User: What surface does the binder cover on this target, an LXG domain-containing protein from Listeria?

Target sequence: MPRIEIGEVRYFVEQFLRESKRLRDAMRDYRKAVAKLLVDDEIKGEFVDSAKSYYETVHYPIVDTTIECLSEADRILKKYVQDFESQVDDAF

Starting minibinder sequence: MEEIIKEVLKENKKALKELKKFRKIAKFGRDFSSSFRKANEFVEELIKDMEKQLKILEKLYKKVKKESK

This is the structural model for those sequences.
């Protein structure tokens, strides 16, 4: 079983939380851009309507689930770090 | 519509770039727990879906340009 160093854990957690937030923000920006496409009536046709239906019924759930999953992973990591720091801080 | 699709293409590429960057970081913790393994699997699946959507959006963009002249 590989051994994890304290400094490596803190570095990993910092990178994870930072990039998780950046990703969620980028996904929300993407979702907003798609929403403009879904409400637009300027261009019509079976191809356009089919694409819009896919976005609403398939794509949006995947995007939203991913954002939720990332938020949950963040909570787990934050709790892990809090428990770890409580143990280490007993030194002083 | 053309400008809207162009914006969606831009945001798709931006989000895909962030997904791929996050994937590299998440791999270091994938075995930490089942939750992190699941998160790694979702990120990989979403990358594949976003790349598929990029192709669809590019096709849609071309059609809109032809029809709008």
């Amino acid at each position: 079983m590989p051994r994890i160093e304290i400094g490596e854990v803190r570095y990993f957690v910092e990178q994870f939380l930072r990039e998780s937030k950046r990703l969620r923000d980028a996904m929300r920006d993407y979702r907003k851009a798609v929403a403009k496409l879904l409400v637009d009536d300027e261009i019509k046709g079976e191809f356009v309507d089919s694409a819009k239906s896919y976005y609403e019924t398939v794509h949006y759930p995947i995007v939203d689930t991913t954002i939720e999953c990332l938020s949950e992973a963040d909570r787990i990591l934050k709790k892990y770090v809090q428990d770890f720091e409580s143990q280490v801080d007993d030194a002083f | 519509m053309e400008e809207i699709i162009k914006e969606v293409l831009k945001e798709n590429k931006k989000a895909l770039k962030e997904l791929k960057k996050f994937r590299k970081i998440a791999k270091f913790g994938r075995d930490f727990s089942s939750s992190f393994r699941k998160a790694n699997e979702f990120v990989e699946e979403l990358i594949k879906d976003m790349e598929k959507q990029l192709k669809i959006l590019e096709k849609l963009y071309k059609k809109v340009k032809k029809e709008s002249k």

Model: It covers a long, mostly helical face. The binder's first helix runs from the target loop around Ile43, past Tyr30 and Leu23, to Phe16. Its second helix returns by way of the target's Ile76, Thr66, Tyr54 and Phe47. All structures and outcomes here are computed predictions for the interface, not measurements.

User: With the starting design as the baseline, what does Leu60Ala do in the binder's second helix?

Model: Leu60 rests against the target's Phe47. With alanine, predicted binding is unchanged. Ala60 still reaches Phe47, so a large side chain seems unnecessary. Elsewhere, binder Met1 loses several contacts while Ile4 and Val8 gain some.

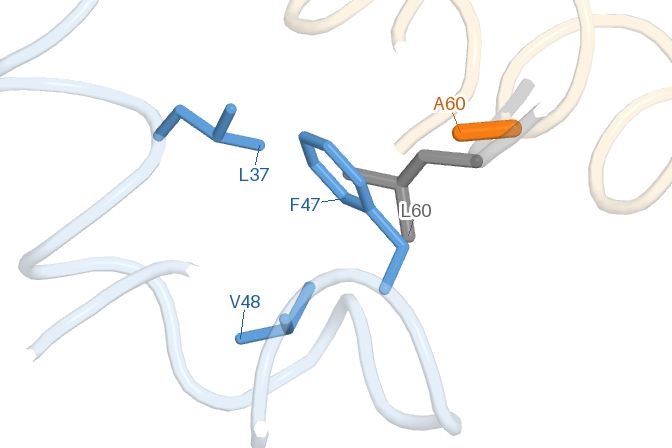
Leu60Ala near target Leu37, Phe47 and Val48, with the old side chain gray, the new one orange and target residues blue. Here and below, any dashes link polar atoms that lie close in one sampled model; the description keeps to bonds found in a majority of the models.

User: In the first helix, binder Ile5 grazes the target's Leu37. What about Ile5Val?

Model: Predicted binding stays the same. Valine brushes Leu37 too, suggesting that the deleted methyl group contributes little.

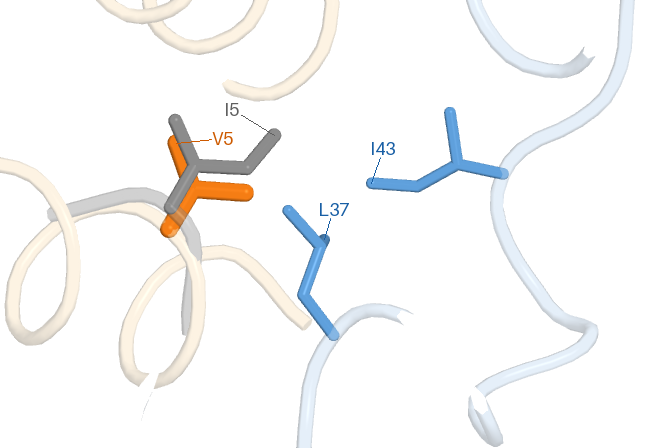
Ile5Val beside target Leu37 and Ile43.

User: And Glu18Trp?

Model: Binder Glu18 forms a salt bridge with target Arg22, touches Leu23 and Ala26, and sits near the like-charged Glu19. The substitution is predicted to destabilize the complex. Tryptophan contacts Arg22, Leu23 and Ala26 but cannot form the salt bridge, and its bulky ring may fit poorly at this partly polar site.

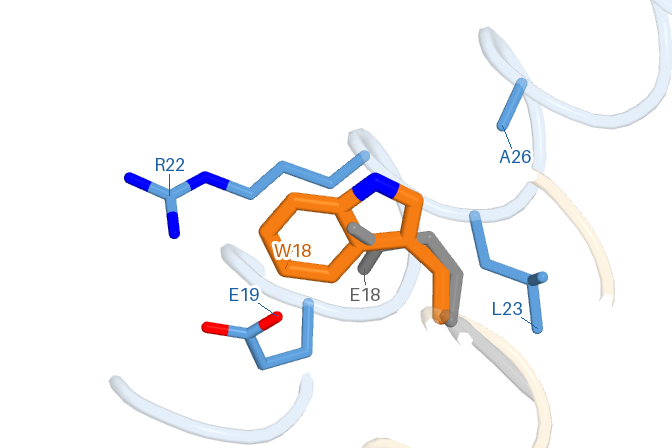
Glu18Trp among target Glu19, Arg22, Leu23 and Ala26.

User: Binder Ile56 only just reaches the target's Phe47. How does Ile56Leu fare?

Model: Predicted binding is reduced. Yet leucine makes fuller contact with Phe47, and binder Met50 gains target Met27, so the contacts do not explain the result.

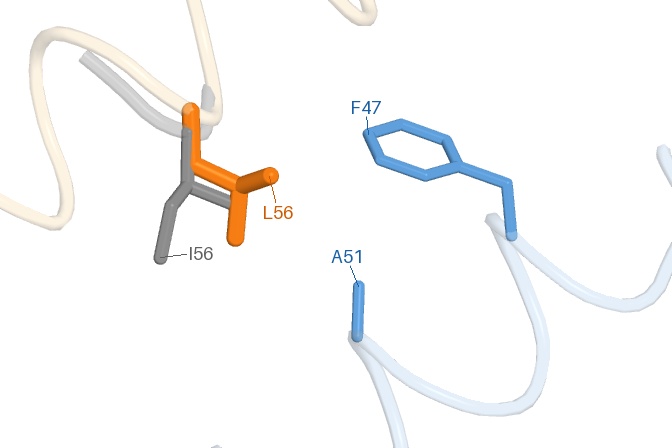
Ile56Leu next to target Phe47 and Ala51.

User: What happens with Phe22Ser?

Model: Binder Phe22, in the first helix, nestles among target Phe16, Glu19, Ser20, Leu23 and Leu70. Predicted binding is greatly reduced, and the variant cannot be placed reliably on the target. Small, polar serine probably leaves this largely hydrophobic pocket unfilled.

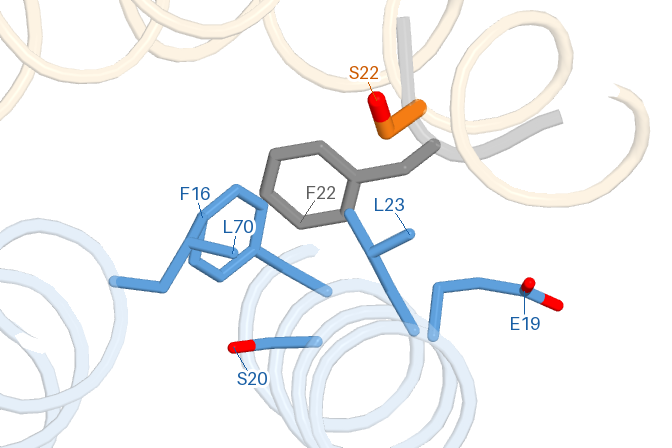
Phe22Ser with target Phe16, Glu19, Ser20, Leu23 and Leu70.

User: Back at binder Leu60, against the target's Phe47, what does Leu60Phe do?

Model: It leaves predicted binding unchanged. The ring touches both Phe47 and Val48, while binder Met1 again sheds contacts. Since alanine, leucine and phenylalanine perform alike, the position appears tolerant of size.

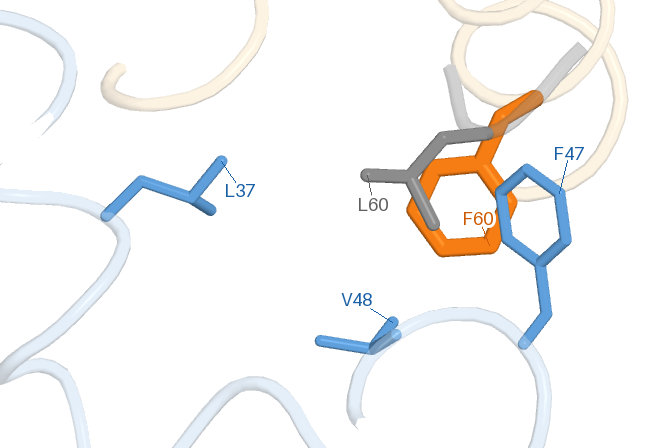
Leu60Phe near target Leu37, Phe47 and Val48.

User: Phe32, in the binder's connecting loop, lightly touches target Tyr80. What about Phe32Tyr?

Model: This variant is predicted to destabilize the complex. Tyr32 has no lasting contact with the target, and binder Phe36 loses target Ile76. The added hydroxyl may shift the loop away from this hydrophobic patch.

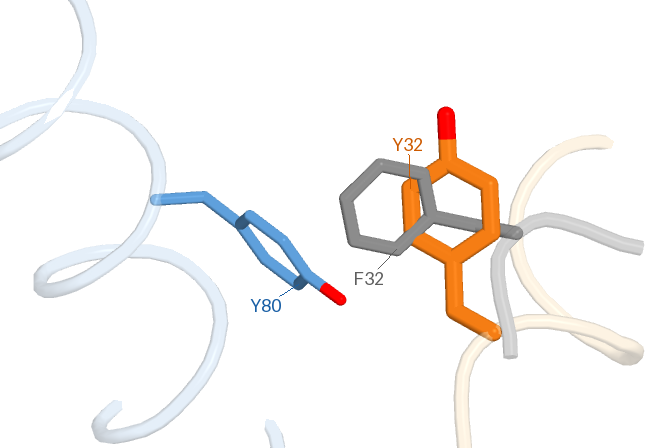
Phe32Tyr with target Tyr80.

User: How does Asp49Phe turn out?

Model: Asp49, in the binder's second helix, hydrogen bonds to target Tyr54 and His59. Phenylalanine is predicted to destabilize the complex severely, and no dependable bound arrangement emerges. Its ring cannot replace those hydrogen bonds and may also crowd the site, though this variant cannot separate the two effects.

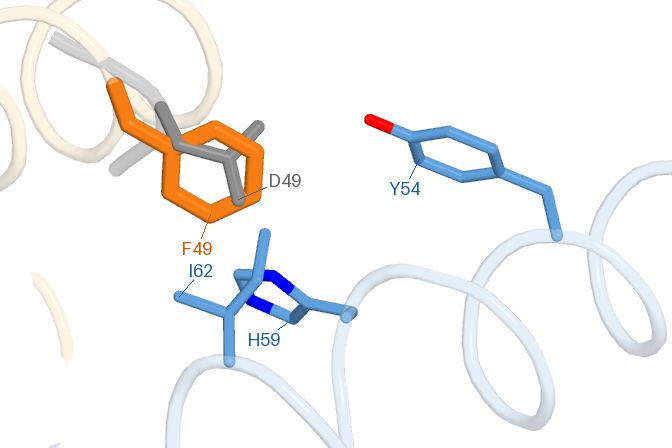
Asp49Phe beside target Tyr54, His59 and Ile62.

User: Binder Glu11 lies against target Asp29, Tyr30 and Ala33, putting two negative charges close together. What does Glu11His do?

Model: Predicted binding is reduced. Histidine keeps those neighbors and removes the like-charge pairing, but binder Lys14 loses its salt bridge to Asp29, and Met1 its backbone hydrogen bond to target Glu42. Glu11 may help position Lys14, so an apparent repulsion is not necessarily worth removing.

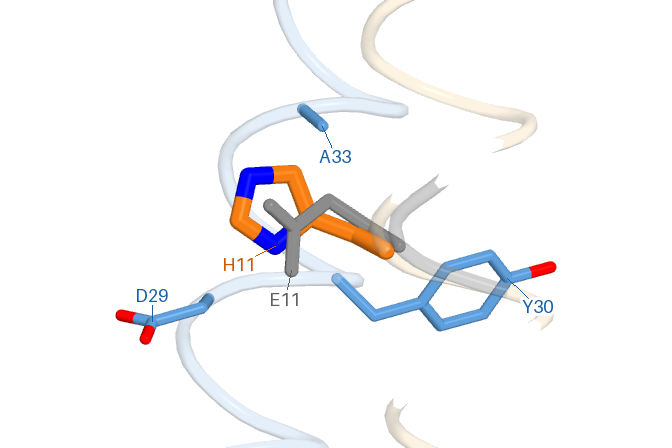
Glu11His against target Asp29, Tyr30 and Ala33.

User: And Ser35Thr?

Model: Ser35, early in the binder's second helix, makes only glancing contact with target Ile76. Threonine is predicted to stabilize the complex. It settles against target Glu72, Ala73 and Ile76, and binder Phe32 also gains Ile76. The extra methyl group likely fills a small gap while the hydroxyl is retained. This variant becomes the baseline.

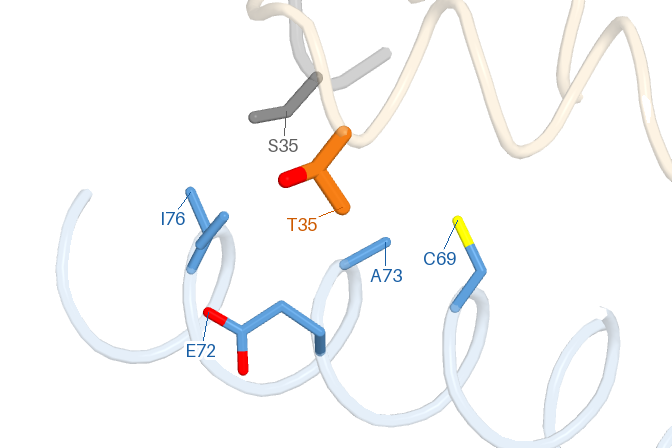
Ser35Thr near target Cys69, Glu72, Ala73 and Ile76.

User: What does Met1Ser do at the binder's N-terminus?

Model: Met1 touches target Leu37, Asp40 and Ile43, with a backbone hydrogen bond to Glu42. With serine, predicted binding is improved. Ser1 keeps only Ile43, which binder Ile5 now contacts too. A smaller residue may let the helix end settle better, although the contacts give no clear explanation. The baseline now carries Ser35Thr and Met1Ser.

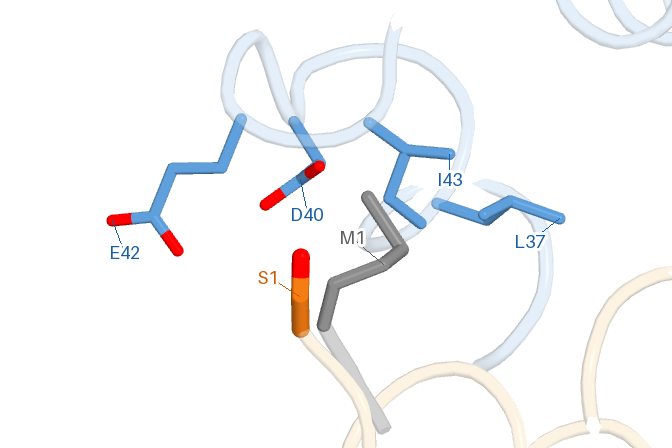
Met1Ser with target Leu37, Asp40, Glu42 and Ile43.

User: Next door, binder Glu2 has no consistent contact with the target. What about Glu2Ile?

Model: Predicted binding is unchanged. Isoleucine finds no partner either, so the position probably faces solvent. Farther off, binder Met50 and Gln53 pick up target His59, with no evident benefit.

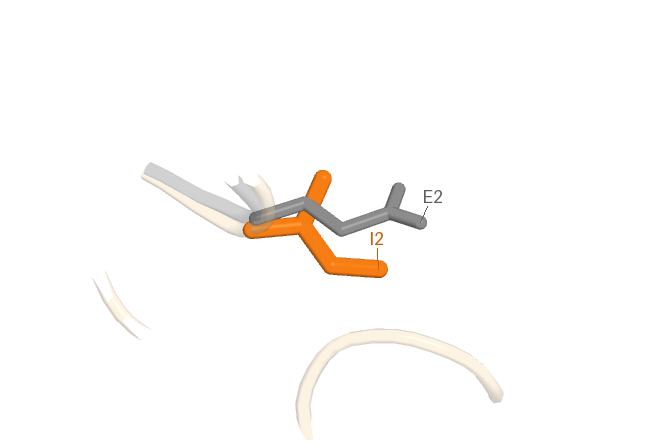
Glu2Ile, with no target residue near enough to draw.

User: Now that binder Ile5 leans on target Ile43, how does Ile5Val behave?

Model: Once more, predicted binding holds level. Valine only skims Leu37 and Ile43, while small gains appear elsewhere, including binder Leu60 against Leu37. Close packing at position 5 seems dispensable.

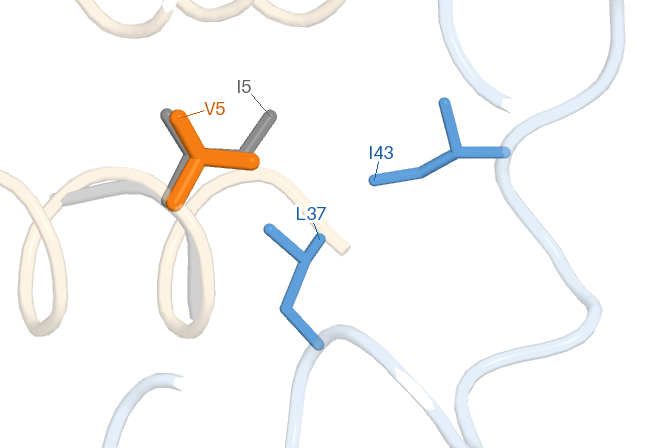
Ile5Val on the updated baseline, beside target Leu37 and Ile43.

User: What about Phe22Gln, where the binder's ring sits among target Phe16, Glu19, Ser20, Leu23 and Leu70?

Model: The substitution is predicted to destabilize the complex. Glutamine reaches the same residues and hydrogen bonds to the backbone of Ser20, while binder Phe36 loses target Ile76. Its length may explain why the drop is milder than with serine, but neither polar residue seems to replace a broad hydrophobic ring.

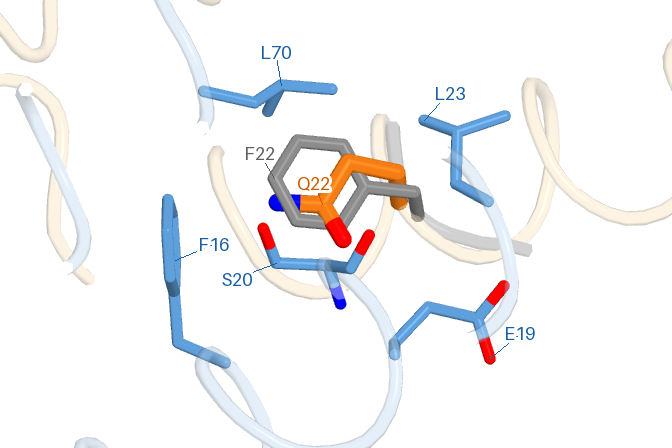
Phe22Gln among target Phe16, Glu19, Ser20, Leu23 and Leu70.

User: Binder Lys14 forms a salt bridge with target Asp29. What does Lys14Arg change?

Model: There is no real change in predicted binding. Arginine preserves the bridge and adds contact with target Ala26, so either positive side chain appears to serve.

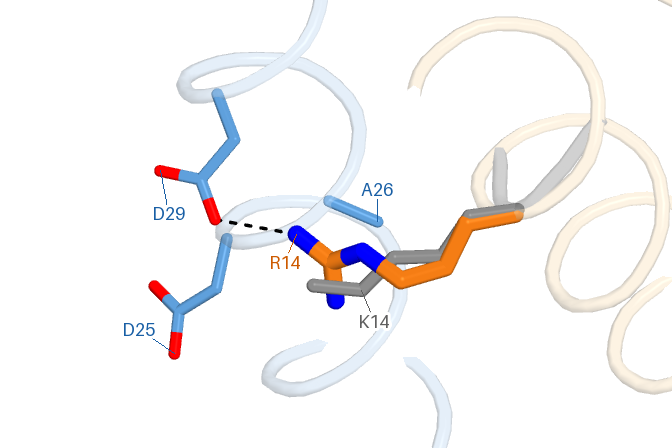
Lys14Arg near target Asp25, Ala26 and Asp29.

User: And Leu46Phe?

Model: Leu46, midway along the binder's second helix, fits against target Met27, Ile62, Val63 and Thr66. Predicted binding is reduced with phenylalanine. The ring keeps Met27, Ile62 and Val63 but trades Thr66 for His59. Both side chains are hydrophobic, so the likely problem is shape or size.

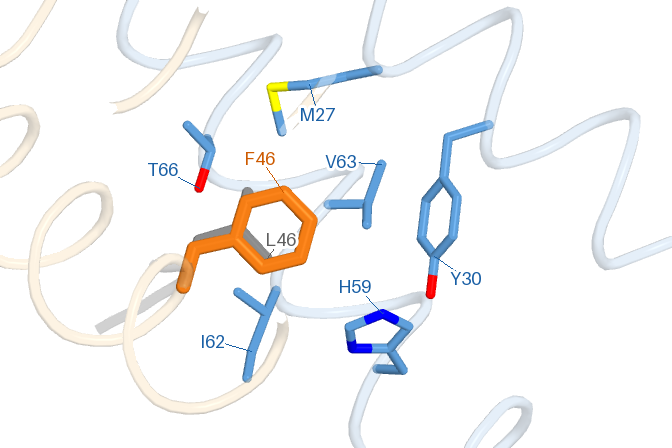
Leu46Phe with target Met27, Tyr30, His59, Ile62, Val63 and Thr66.

User: How does Glu18Leu fare?

Model: In this baseline, binder Glu18 touches target Leu23 and Ala26 and lies near Glu19, without the earlier bridge to Arg22. Leucine leaves predicted binding unchanged. It contacts Arg22 and Leu23 and removes the like-charge pairing, but binder Lys14 loses its bridge to target Asp29. The charge at position 18 seems optional here, which points to bulk as the likelier trouble with tryptophan.

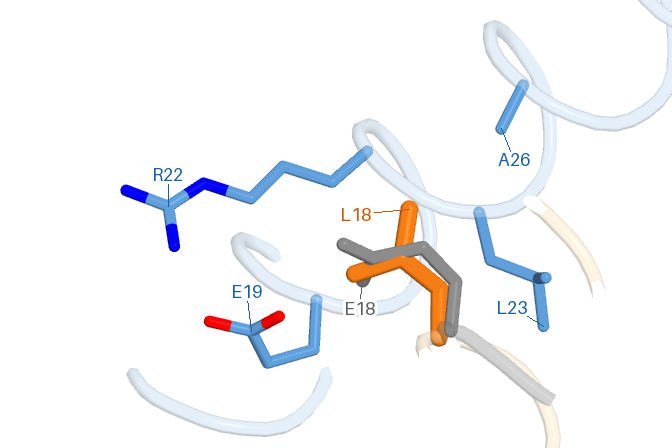
Glu18Leu among target Glu19, Arg22, Leu23 and Ala26.

User: What does Ile5Tyr do to the binder residue resting on target Ile43?

Model: Predicted binding is about the same. Tyrosine contacts Leu37 instead, and binder Ser1 gains a backbone hydrogen bond to target Glu42. As with valine, the result suggests a forgiving position at the edge of the interface.

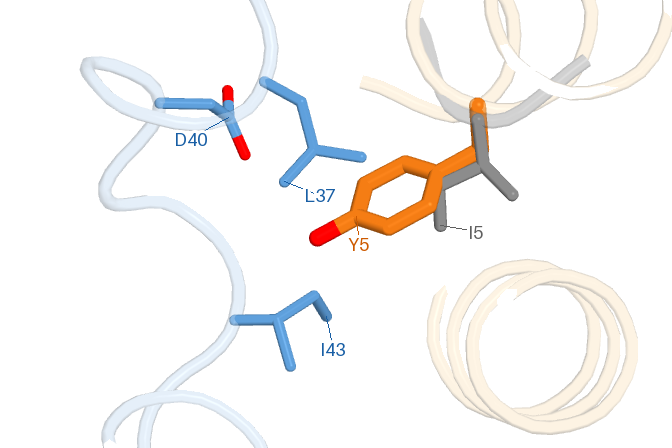
Ile5Tyr beside target Leu37, Asp40 and Ile43.

User: Which design comes out best overall?

Model: The baseline with Ser35Thr and Met1Ser. Its predicted binding is greatly improved over the start, and its interface is modelled with confidence.

Final sequence: SEEIIKEVLKENKKALKELKKFRKIAKFGRDFSSTFRKANEFVEELIKDMEKQLKILEKLYKKVKKESK

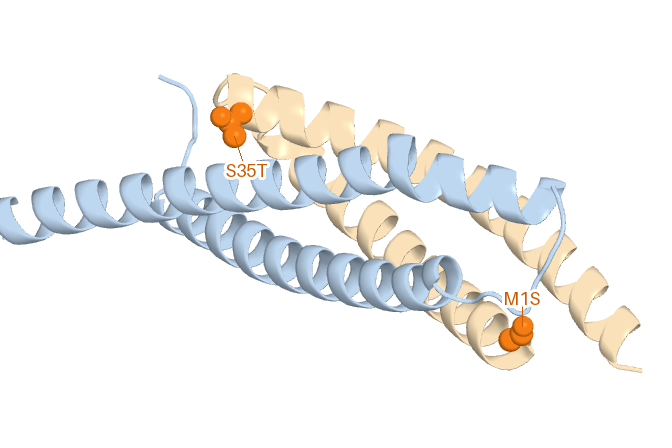
The final complex, with the target pale blue, the binder pale orange and the substituted side chains, Ser1 and Thr35, as orange spheres.

User: So what does this target want from a binder?

Model: The predictions favor hydrophobic side chains of matching shape, alongside a few well-placed polar groups. The clearest anchors are binder Phe22, an aromatic ring in the pocket lined by target Phe16, Leu23 and Leu70, and binder Asp49, a compact hydrogen-bonding partner for target Tyr54 and His59. Binder position 46 favors leucine against target Met27, Ile62, Val63 and Thr66. Around target Ile76, threonine at binder position 35 suits the patch, beside Phe32 and Phe36.

The predictions also favor a small serine at binder position 1, and keeping Glu11 and Ile56. Lysine or arginine at position 14 can pair with target Asp29. Binder positions 2, 5 and 60 tolerate the substitutions tried, and position 18 accepts glutamate or leucine.

They disfavor polar replacements for Phe22, a hydroxyl on Phe32, histidine at 11, and bulky rings at 18, 46 or 49. On this surface, extra contacts alone do not reliably improve predicted binding.